# Editing a nanobody against a winged helix-turn-helix protein

The target is a bacterial winged helix-turn-helix domain-containing protein, and the binder is a 122-residue nanobody.

Target sequence: MAHDPQRQIAAYFRKGGRLTVKRAWDMFGTTELRRIVSRLRKGGMDIVSRWVSIETRDGRQQRVKEYSRTDYIVCHVKKNYGQNLLNTV

Starting nanobody: EVQLQASGGGFVQPGGSLRLSCAASGSISSLNLVGWFRQAPGKEREFVSAIATGGSGRSYYADSVKGRFTISRDNSKNTVYLQMNSLRAEDTATYYCAPYGAFFNPGDPRYWGQGTQVTVSS

A model of the two together, with the target as the first chain:
Amino acid sequence: MAHDPQRQIAAYFRKGGRLTVKRAWDMFGTTELRRIVSRLRKGGMDIVSRWVSIETRDGRQQRVKEYSRTDYIVCHVKKNYGQNLLNTV
Amino acid sequence: EVQLQASGGGFVQPGGSLRLSCAASGSISSLNLVGWFRQAPGKEREFVSAIATGGSGRSYYADSVKGRFTISRDNSKNTVYLQMNSLRAEDTATYYCAPYGAFFNPGDPRYWGQGTQVTVSS
């Protein structure tokens, strides 16, 4: 039973999770992802976003915003530049 | 669309220091993150350092530069800095600064302006 979507989403981000509005609804039963992200940012969590394309049920492409912690760049630096990077303090 | 311009390169002897600047045409807090990259002639472009431009300002460094380079930001001036100390010949490259999207779409040429040349030589 979801008790507090904001706490659940914060824990998910700390584990390296990525969320769109749809995934937040599917996983945590909330339509308030943007508001939750705003509150987590004010509380000091380094959350970044980018536009990603998803395929809708009718086969169209739709751009949606995907949220994650800044640490998400670590895997992309490895993938796109062949480098390991060190996290900050 | 916010644009980034790298500057501050030059000639320096090994062991020397330089500070690079990355000036934004608008608010850097809207960019989420700014990264420094470099490319030497005949080599692939590589990651150097990055800083979150919102939130707490978390920073990241390539193994080869950690302890020698320091990234920082001044959001009031919409500028990110790369302080490069203890420079070595292998740091010789064109240095670029680029926004968060460059980490995912490095093939988009619009991320990679003219850059700024750093040459470390005796």

Every structure and every effect on binding described here comes from computation, and none has been measured. Numbering runs sequentially along each chain, without an antibody numbering scheme.

The starting design sits against a target helix spanning roughly Thr70 to Tyr81. From the nanobody's CDR1, Leu33 packs on that helix and Asn32 touches Val48 on a nearby strand. In CDR2, Ser56 hydrogen-bonds to the target's Asp46 and Arg58 forms a salt bridge with Asp71. CDR3 lays Tyr100, Phe103 and Phe104 across strand and helix, while framework residues reach the target loop from Gln83 to Thr88.

Each candidate is made from, and compared with, the best design so far, called the reference. Edits are always to the nanobody.

## 1. Positions 58, 59 and 104

Changing arginine 58 to serine, serine 59 to alanine and phenylalanine 104 to arginine is predicted to be harmful.

In the reference, Arg58 pairs with the target's Asp71, Ser59 makes a backbone hydrogen bond with Thr88, and Phe104 packs on Arg50, Tyr72 and His76. The candidate has no reliable pose. Losing the salt bridge or putting a positive charge beside Arg50 could each be costly, but the effects cannot be separated.

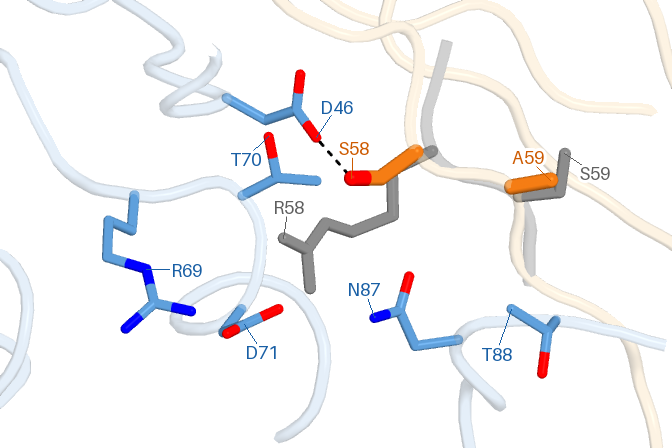
Arginine 58 to serine and serine 59 to alanine near target Arg69, Asp71 and Thr88, with old side chains gray, new ones orange and target residues blue. Each close-up shows one of several predicted models, with close polar atoms joined by dashes; the text goes by what most predictions agree on, which may be fewer bonds.

## 2. Position 54

Glycine 54 to arginine, on its own, is computed to be unfavorable.

This CDR2 glycine only grazes the target's Asp46. Arginine adds bulk and charge and narrows the shapes the loop can take, but with no trustworthy pose, the contacts do not explain the loss.

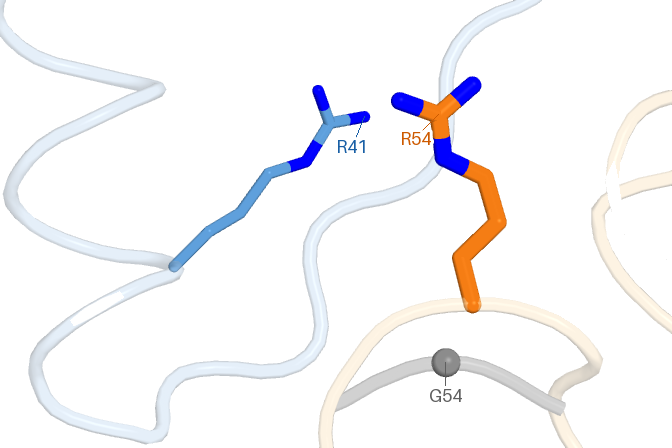
Glycine 54 to arginine, shown with target Arg41.

## 3. Positions 52 and 54

The next candidate combines alanine 52 to glycine with glycine 54 to arginine, and the pair is predicted to be harmful.

Ala52, also in CDR2, makes marginal contact with the target's Thr70. Removing its methyl group does not rescue the arginine in this background, and the placement is again uncertain.

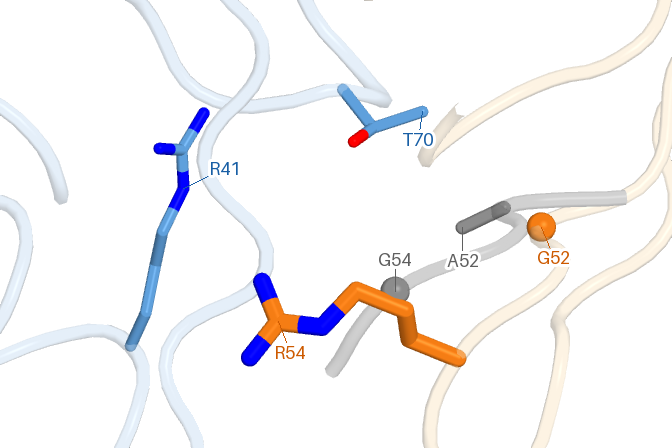
Alanine 52 to glycine and glycine 54 to arginine, with target Arg41 and Thr70.

## 4. Positions 58, 59 and 100

Arginine 58 to serine, serine 59 to leucine and tyrosine 100 to phenylalanine are together computed to be unfavorable.

Tyr100 rests on the target's Val48, Ser49, Arg50 and Ile73, and phenylalanine keeps the ring while dropping the hydroxyl. No dependable pose emerges. As in candidate 1, Arg58 is no longer there to pair with Asp71, which makes it a suspect, though position 59 changes both times too.

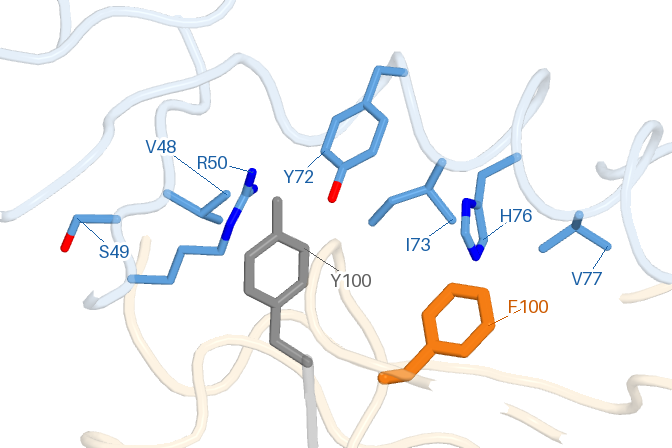
Tyrosine 100 to phenylalanine among target Val48, Ser49, Arg50 and Ile73.

## 5. Positions 32, 54 and 59

Here asparagine 32 becomes lysine, glycine 54 becomes aspartate and serine 59 becomes aspartate. The set is predicted to be harmful.

Three neutral residues, near the target's Val48, Asp46 and Thr88 respectively, all become charged. Asp54 might repel Asp46, and Lys32 might repel the target's Arg41, but there is no settled pose to check either idea against.

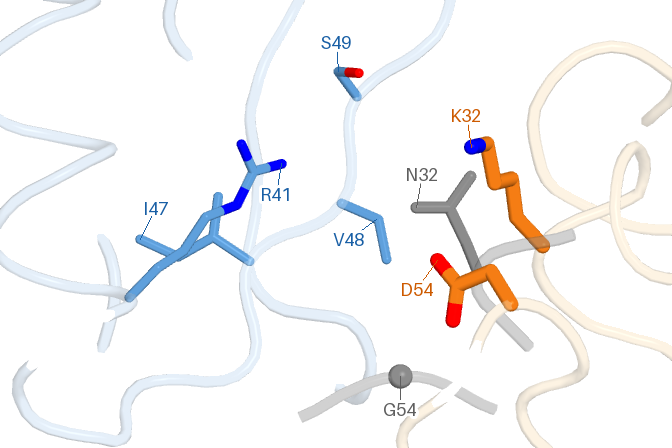
Asparagine 32 to lysine and glycine 54 to aspartate, with target Arg41, Ile47, Val48 and Ser49.

## 6. Positions 33, 57 and 103

Leucine 33 to arginine, glycine 57 to tyrosine and phenylalanine 103 to aspartate are computed to be strongly unfavorable as a group.

Leu33 packs on the target's Thr70 and Ile73, and Phe103 on Ile73 and Val77. Charged groups are expensive to bury against such a greasy surface, a likely reason the candidate cannot be placed reliably. Tyrosine also adds a large ring where Gly57 just brushes Asp46.

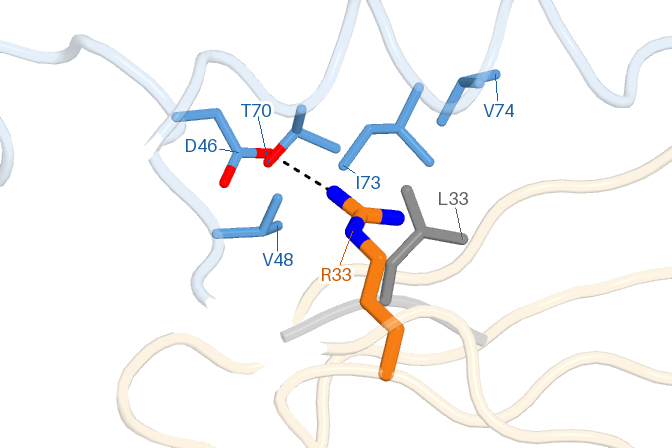
Leucine 33 to arginine beside target Val48, Thr70, Ile73 and Val74.

## 7. Position 100

Changing tyrosine 100 to glutamine is predicted to be helpful.

The tyrosine lay across the target's strand and Ile73. Glutamine keeps the Val48 contact and hydrogen-bonds to the backbone of Ser49, while the nanobody's Phe104 gains packing on Val48 and Ile73. An exposed strand backbone offers polar partners, which may suit a slim amide better than a ring. The gain comes even though framework Tyr60 loses its Ile73 contact and its hydrogen bonds to Thr70 and the Asp71 backbone.

This candidate becomes the reference.

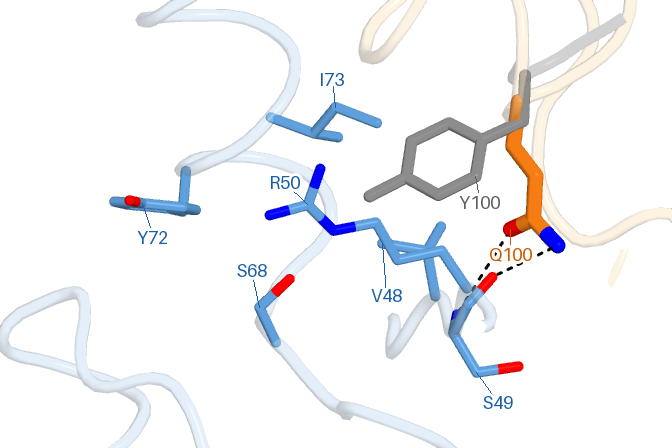
Tyrosine 100 to glutamine, with target Val48, Ser49, Arg50 and Ile73.

## 8. Positions 52, 55 and 106

The combination of alanine 52 to leucine, glycine 55 to leucine and proline 106 to alanine is computed to be unfavorable.

In the new reference, Ala52 packs on the target's Asp46, Gly55 skims the same residue, and CDR3's Pro106 rests on Tyr81. The leucines may crowd an acidic site, and losing proline may loosen CDR3. The pose is too uncertain to tell.

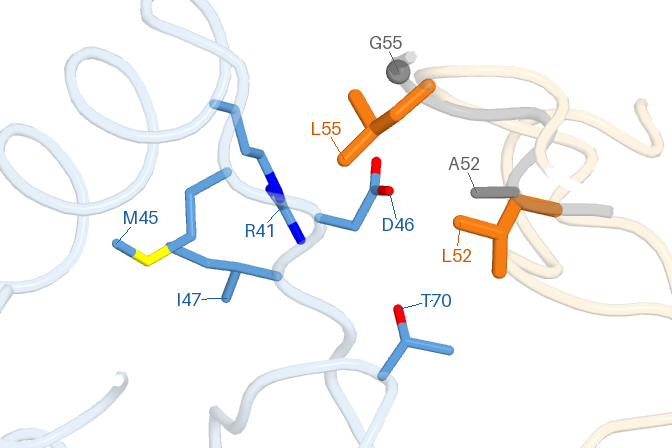
Alanine 52 to leucine and glycine 55 to leucine around target Met45, Asp46 and Ile47.

## 9. Positions 58 and 103

Arginine 58 to glutamine, paired with phenylalanine 103 to arginine, is predicted to be very harmful.

Glutamine cannot reproduce the salt bridge to the target's Asp71, and arginine brings a charge to the spot where Phe103 covered Ile73 and Val77. No convincing pose results. Candidates carrying either sign of charge at 103 have now fared badly, though neither carried that edit alone.

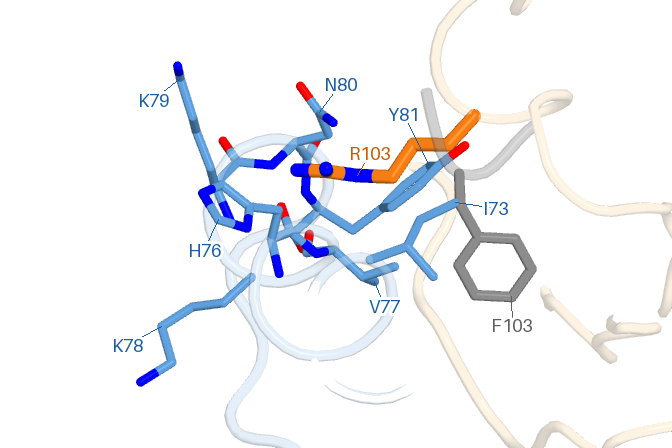
Phenylalanine 103 to arginine, with the variant laid onto the earlier design's pose near target Ile73, Val77 and Asn80.

## 10. Position 54

Glycine 54 to arginine, now alongside Gln100, is predicted to be harmless, with no clear gain.

The glycine has no consistent target contact here. Arginine packs on the target's Arg41, at the price of bringing like charges together. Elsewhere, the nanobody's Asn32 gains a hydrogen bond to the Ser49 backbone, while Gln100 and Phe104 lose Val48. These changes may roughly cancel, and the reference stays. The contrast with candidate 2 shows how an edit's effect can depend on its background.

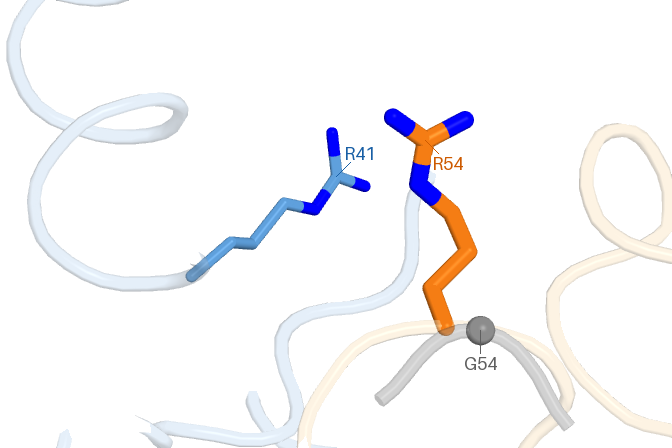
Glycine 54 to arginine next to target Arg41.

## 11. Position 33

Swapping leucine 33 to isoleucine is computed to be about neutral.

Leucine touches the target's Val48, Thr70 and Val74 in the reference, whereas isoleucine settles on Thr70 and Ile73. The nanobody's Phe104 gains contacts with Tyr72, His76 and Asn80, but both it and Gln100 leave Val48. Either hydrophobic shape seems acceptable here, and the edit is not kept.

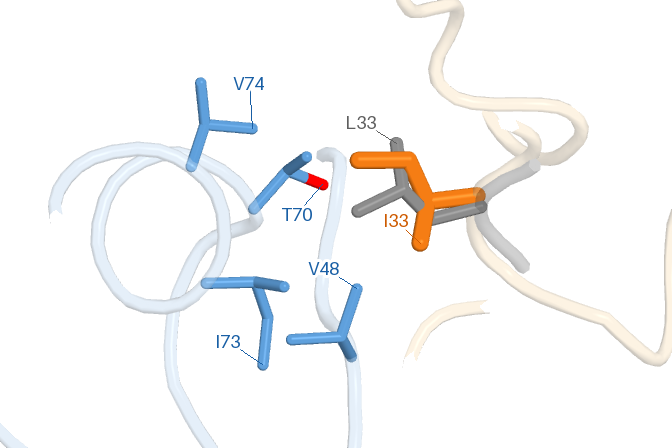
Leucine 33 to isoleucine, with target Val48, Thr70, Ile73 and Val74.

## 12. Positions 55, 103 and 104

This candidate takes glycine 55 to asparagine, phenylalanine 103 to arginine and phenylalanine 104 to aspartate. The result is computed to be highly unfavorable.

Between them, the two phenylalanines cover the target's Val48, Arg50, Ile73 and Val77, while Gly55 hardly reaches Asp46. Replacing both rings with charges probably strips away central hydrophobic packing, and no credible pose remains.

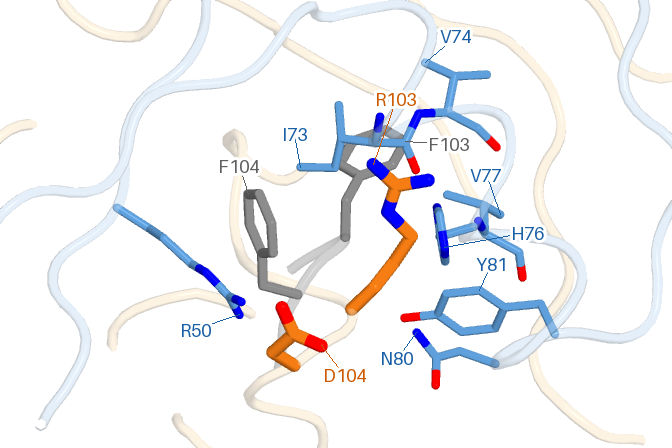
Phenylalanine 103 to arginine and phenylalanine 104 to aspartate, with the variant laid onto the earlier design's pose near target Arg50, Ile73 and Val77.

## 13. Positions 33, 52 and 54

Together, leucine 33 to isoleucine, alanine 52 to glycine and glycine 54 to arginine are predicted to be very helpful.

Ile33 packs on the target's Ile73 and Arg54 on Arg41, despite the matching charges. Position 52 gives up its Asp46 contact and only grazes Thr70. The nanobody's Ser56 now packs on the target's Gly44 and hydrogen-bonds to its backbone, although Gln100 and Phe104 lose Val48.

The edits at 33 and 54 were each neutral on this reference, so Gly52 may give CDR2 room to settle against the target loop. It is never tested alone, however, and with Arg54 it did poorly in candidate 3. The credit belongs to the combination, and all three edits enter the reference.

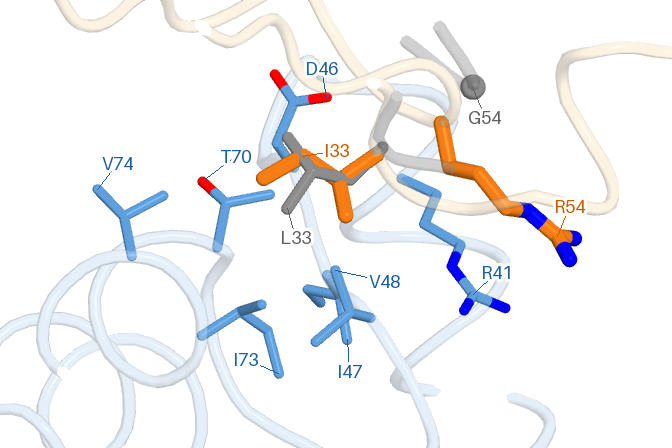
Leucine 33 to isoleucine and glycine 54 to arginine, with target Arg41, Asp46, Thr70 and Ile73.

## 14. Positions 32 and 54

Asparagine 32 to aspartate with arginine 54 to serine is computed to be favorable.

Asp32 keeps the packing on the target's Val48, and adds a salt bridge to Arg41 and a hydrogen bond to the Ser49 backbone. Ser54 replaces the like-charge pairing with a hydrogen bond to Arg41. It also bonds to the Ile47 backbone and, through its own backbone, to Asp46. The nanobody's Ile33 picks up Val48 as well.

Both edits plausibly complement the positive Arg41, though their shares are unknown. Both are carried forward.

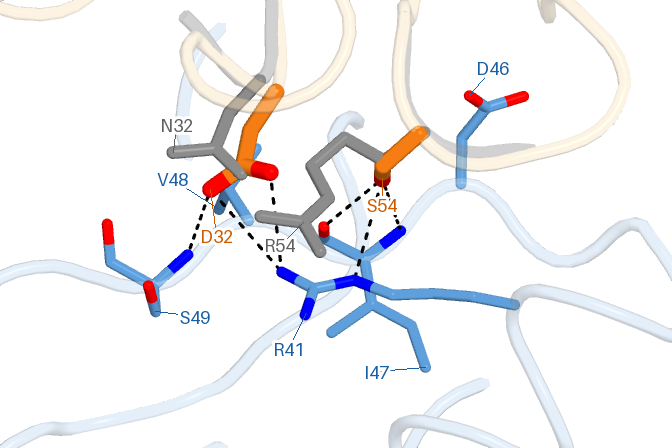
Asparagine 32 to aspartate and arginine 54 to serine, with target Arg41, Asp46, Ile47 and Ser49.

## 15. Positions 32, 57 and 102

Making aspartate 32 to tryptophan, glycine 57 to histidine and alanine 102 to methionine at once is predicted to be severely harmful.

The pose shifts. Trp32 lands on the target's Ile73, giving up the Arg41 salt bridge and the strand contacts. His57 loses the backbone hydrogen bond that glycine made to Asp46, and the nanobody's Thr53 loses its own. Met102, in CDR3, keeps alanine's backbone bond to Tyr81. The likeliest cause is bulk disrupting the polar network around Arg41 and Asp46.

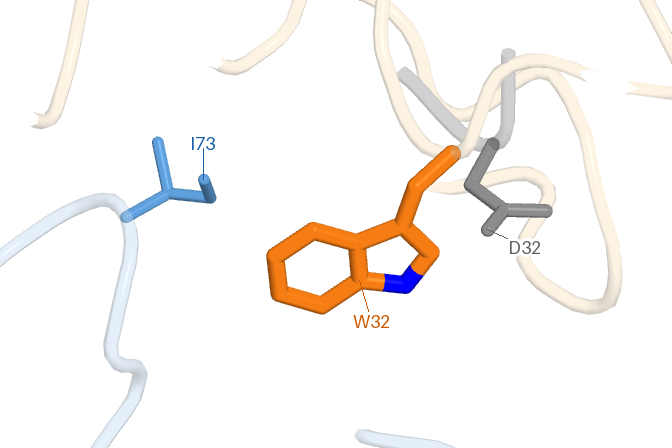
Aspartate 32 to tryptophan near target Ile73, with the old binder laid onto the new pose.

## 16. Positions 33 and 56

Isoleucine 33 to asparagine plus serine 56 to glycine is computed to be strongly unfavorable.

Asn33 retains Ile73 but not Val48 or Thr70 on the target, and Gly56 loses serine's hold on Gly44 and Asp46. The nanobody shifts, and even the unedited Asp32 parts from Arg41 and the strand. This suggests that packing at 33, hydrogen bonding at 56, or both help position their neighbors.

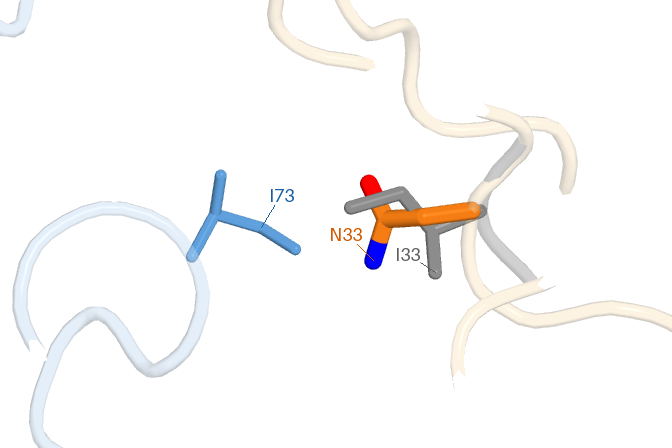
Isoleucine 33 to asparagine near target Ile73, with the old binder laid onto the new pose.

## The resulting design

The best design is candidate 14, which has a confidently modelled interface and is predicted to bind far better than the start. It carries asparagine 32 to aspartate, leucine 33 to isoleucine, alanine 52 to glycine, glycine 54 to serine and tyrosine 100 to glutamine.

Final nanobody: EVQLQASGGGFVQPGGSLRLSCAASGSISSLDIVGWFRQAPGKEREFVSAIGTSGSGRSYYADSVKGRFTISRDNSKNTVYLQMNSLRAEDTATYYCAPQGAFFNPGDPRYWGQGTQVTVSS

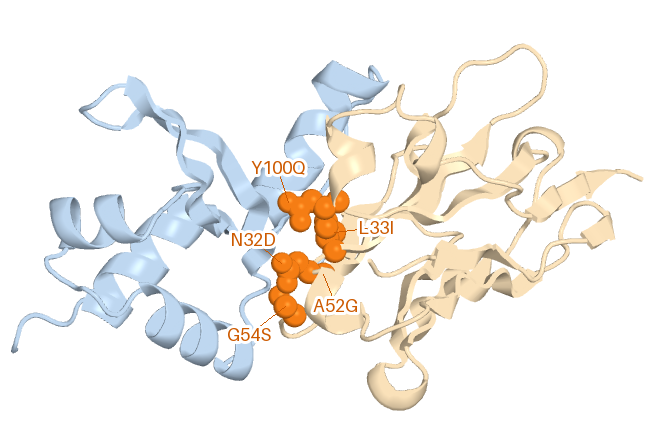
The whole final complex, with the target pale blue, the binder pale orange and side chains that differ from the start as orange spheres.

## What this target wants from a binder

On the target's helix, around Ile73, Val74 and Val77, the predictions favor hydrophobic cover: isoleucine or leucine at nanobody position 33 and phenylalanines at 103 and 104.

Along the target's strand and Arg41, they favor polar partners. Glutamine at 100 bonds to the Ser49 backbone and is the only edit predicted to help on its own. Aspartate at 32 and serine at 54, favored as a pair, engage Arg41.

At the target's Gly44 and Asp46, the preferred CDR2 is made of small residues, with glycine at 52, 55 and 57 and serine at 56, and uses its backbone to hydrogen-bond. Arg58 appears worth keeping opposite Asp71. The framework's Phe37, Phe47, Tyr60, Tyr61 and Lys66 also contact the helix and following loop, but are untested.

The predictions disfavor charges at 33, 103 and 104, polar asparagine at 33, bulk at 32, 52, 55 and 57, and removal of Ser56 or Arg58. These warnings all come from combined edits, so they are firmer as patterns than as rules for any single position.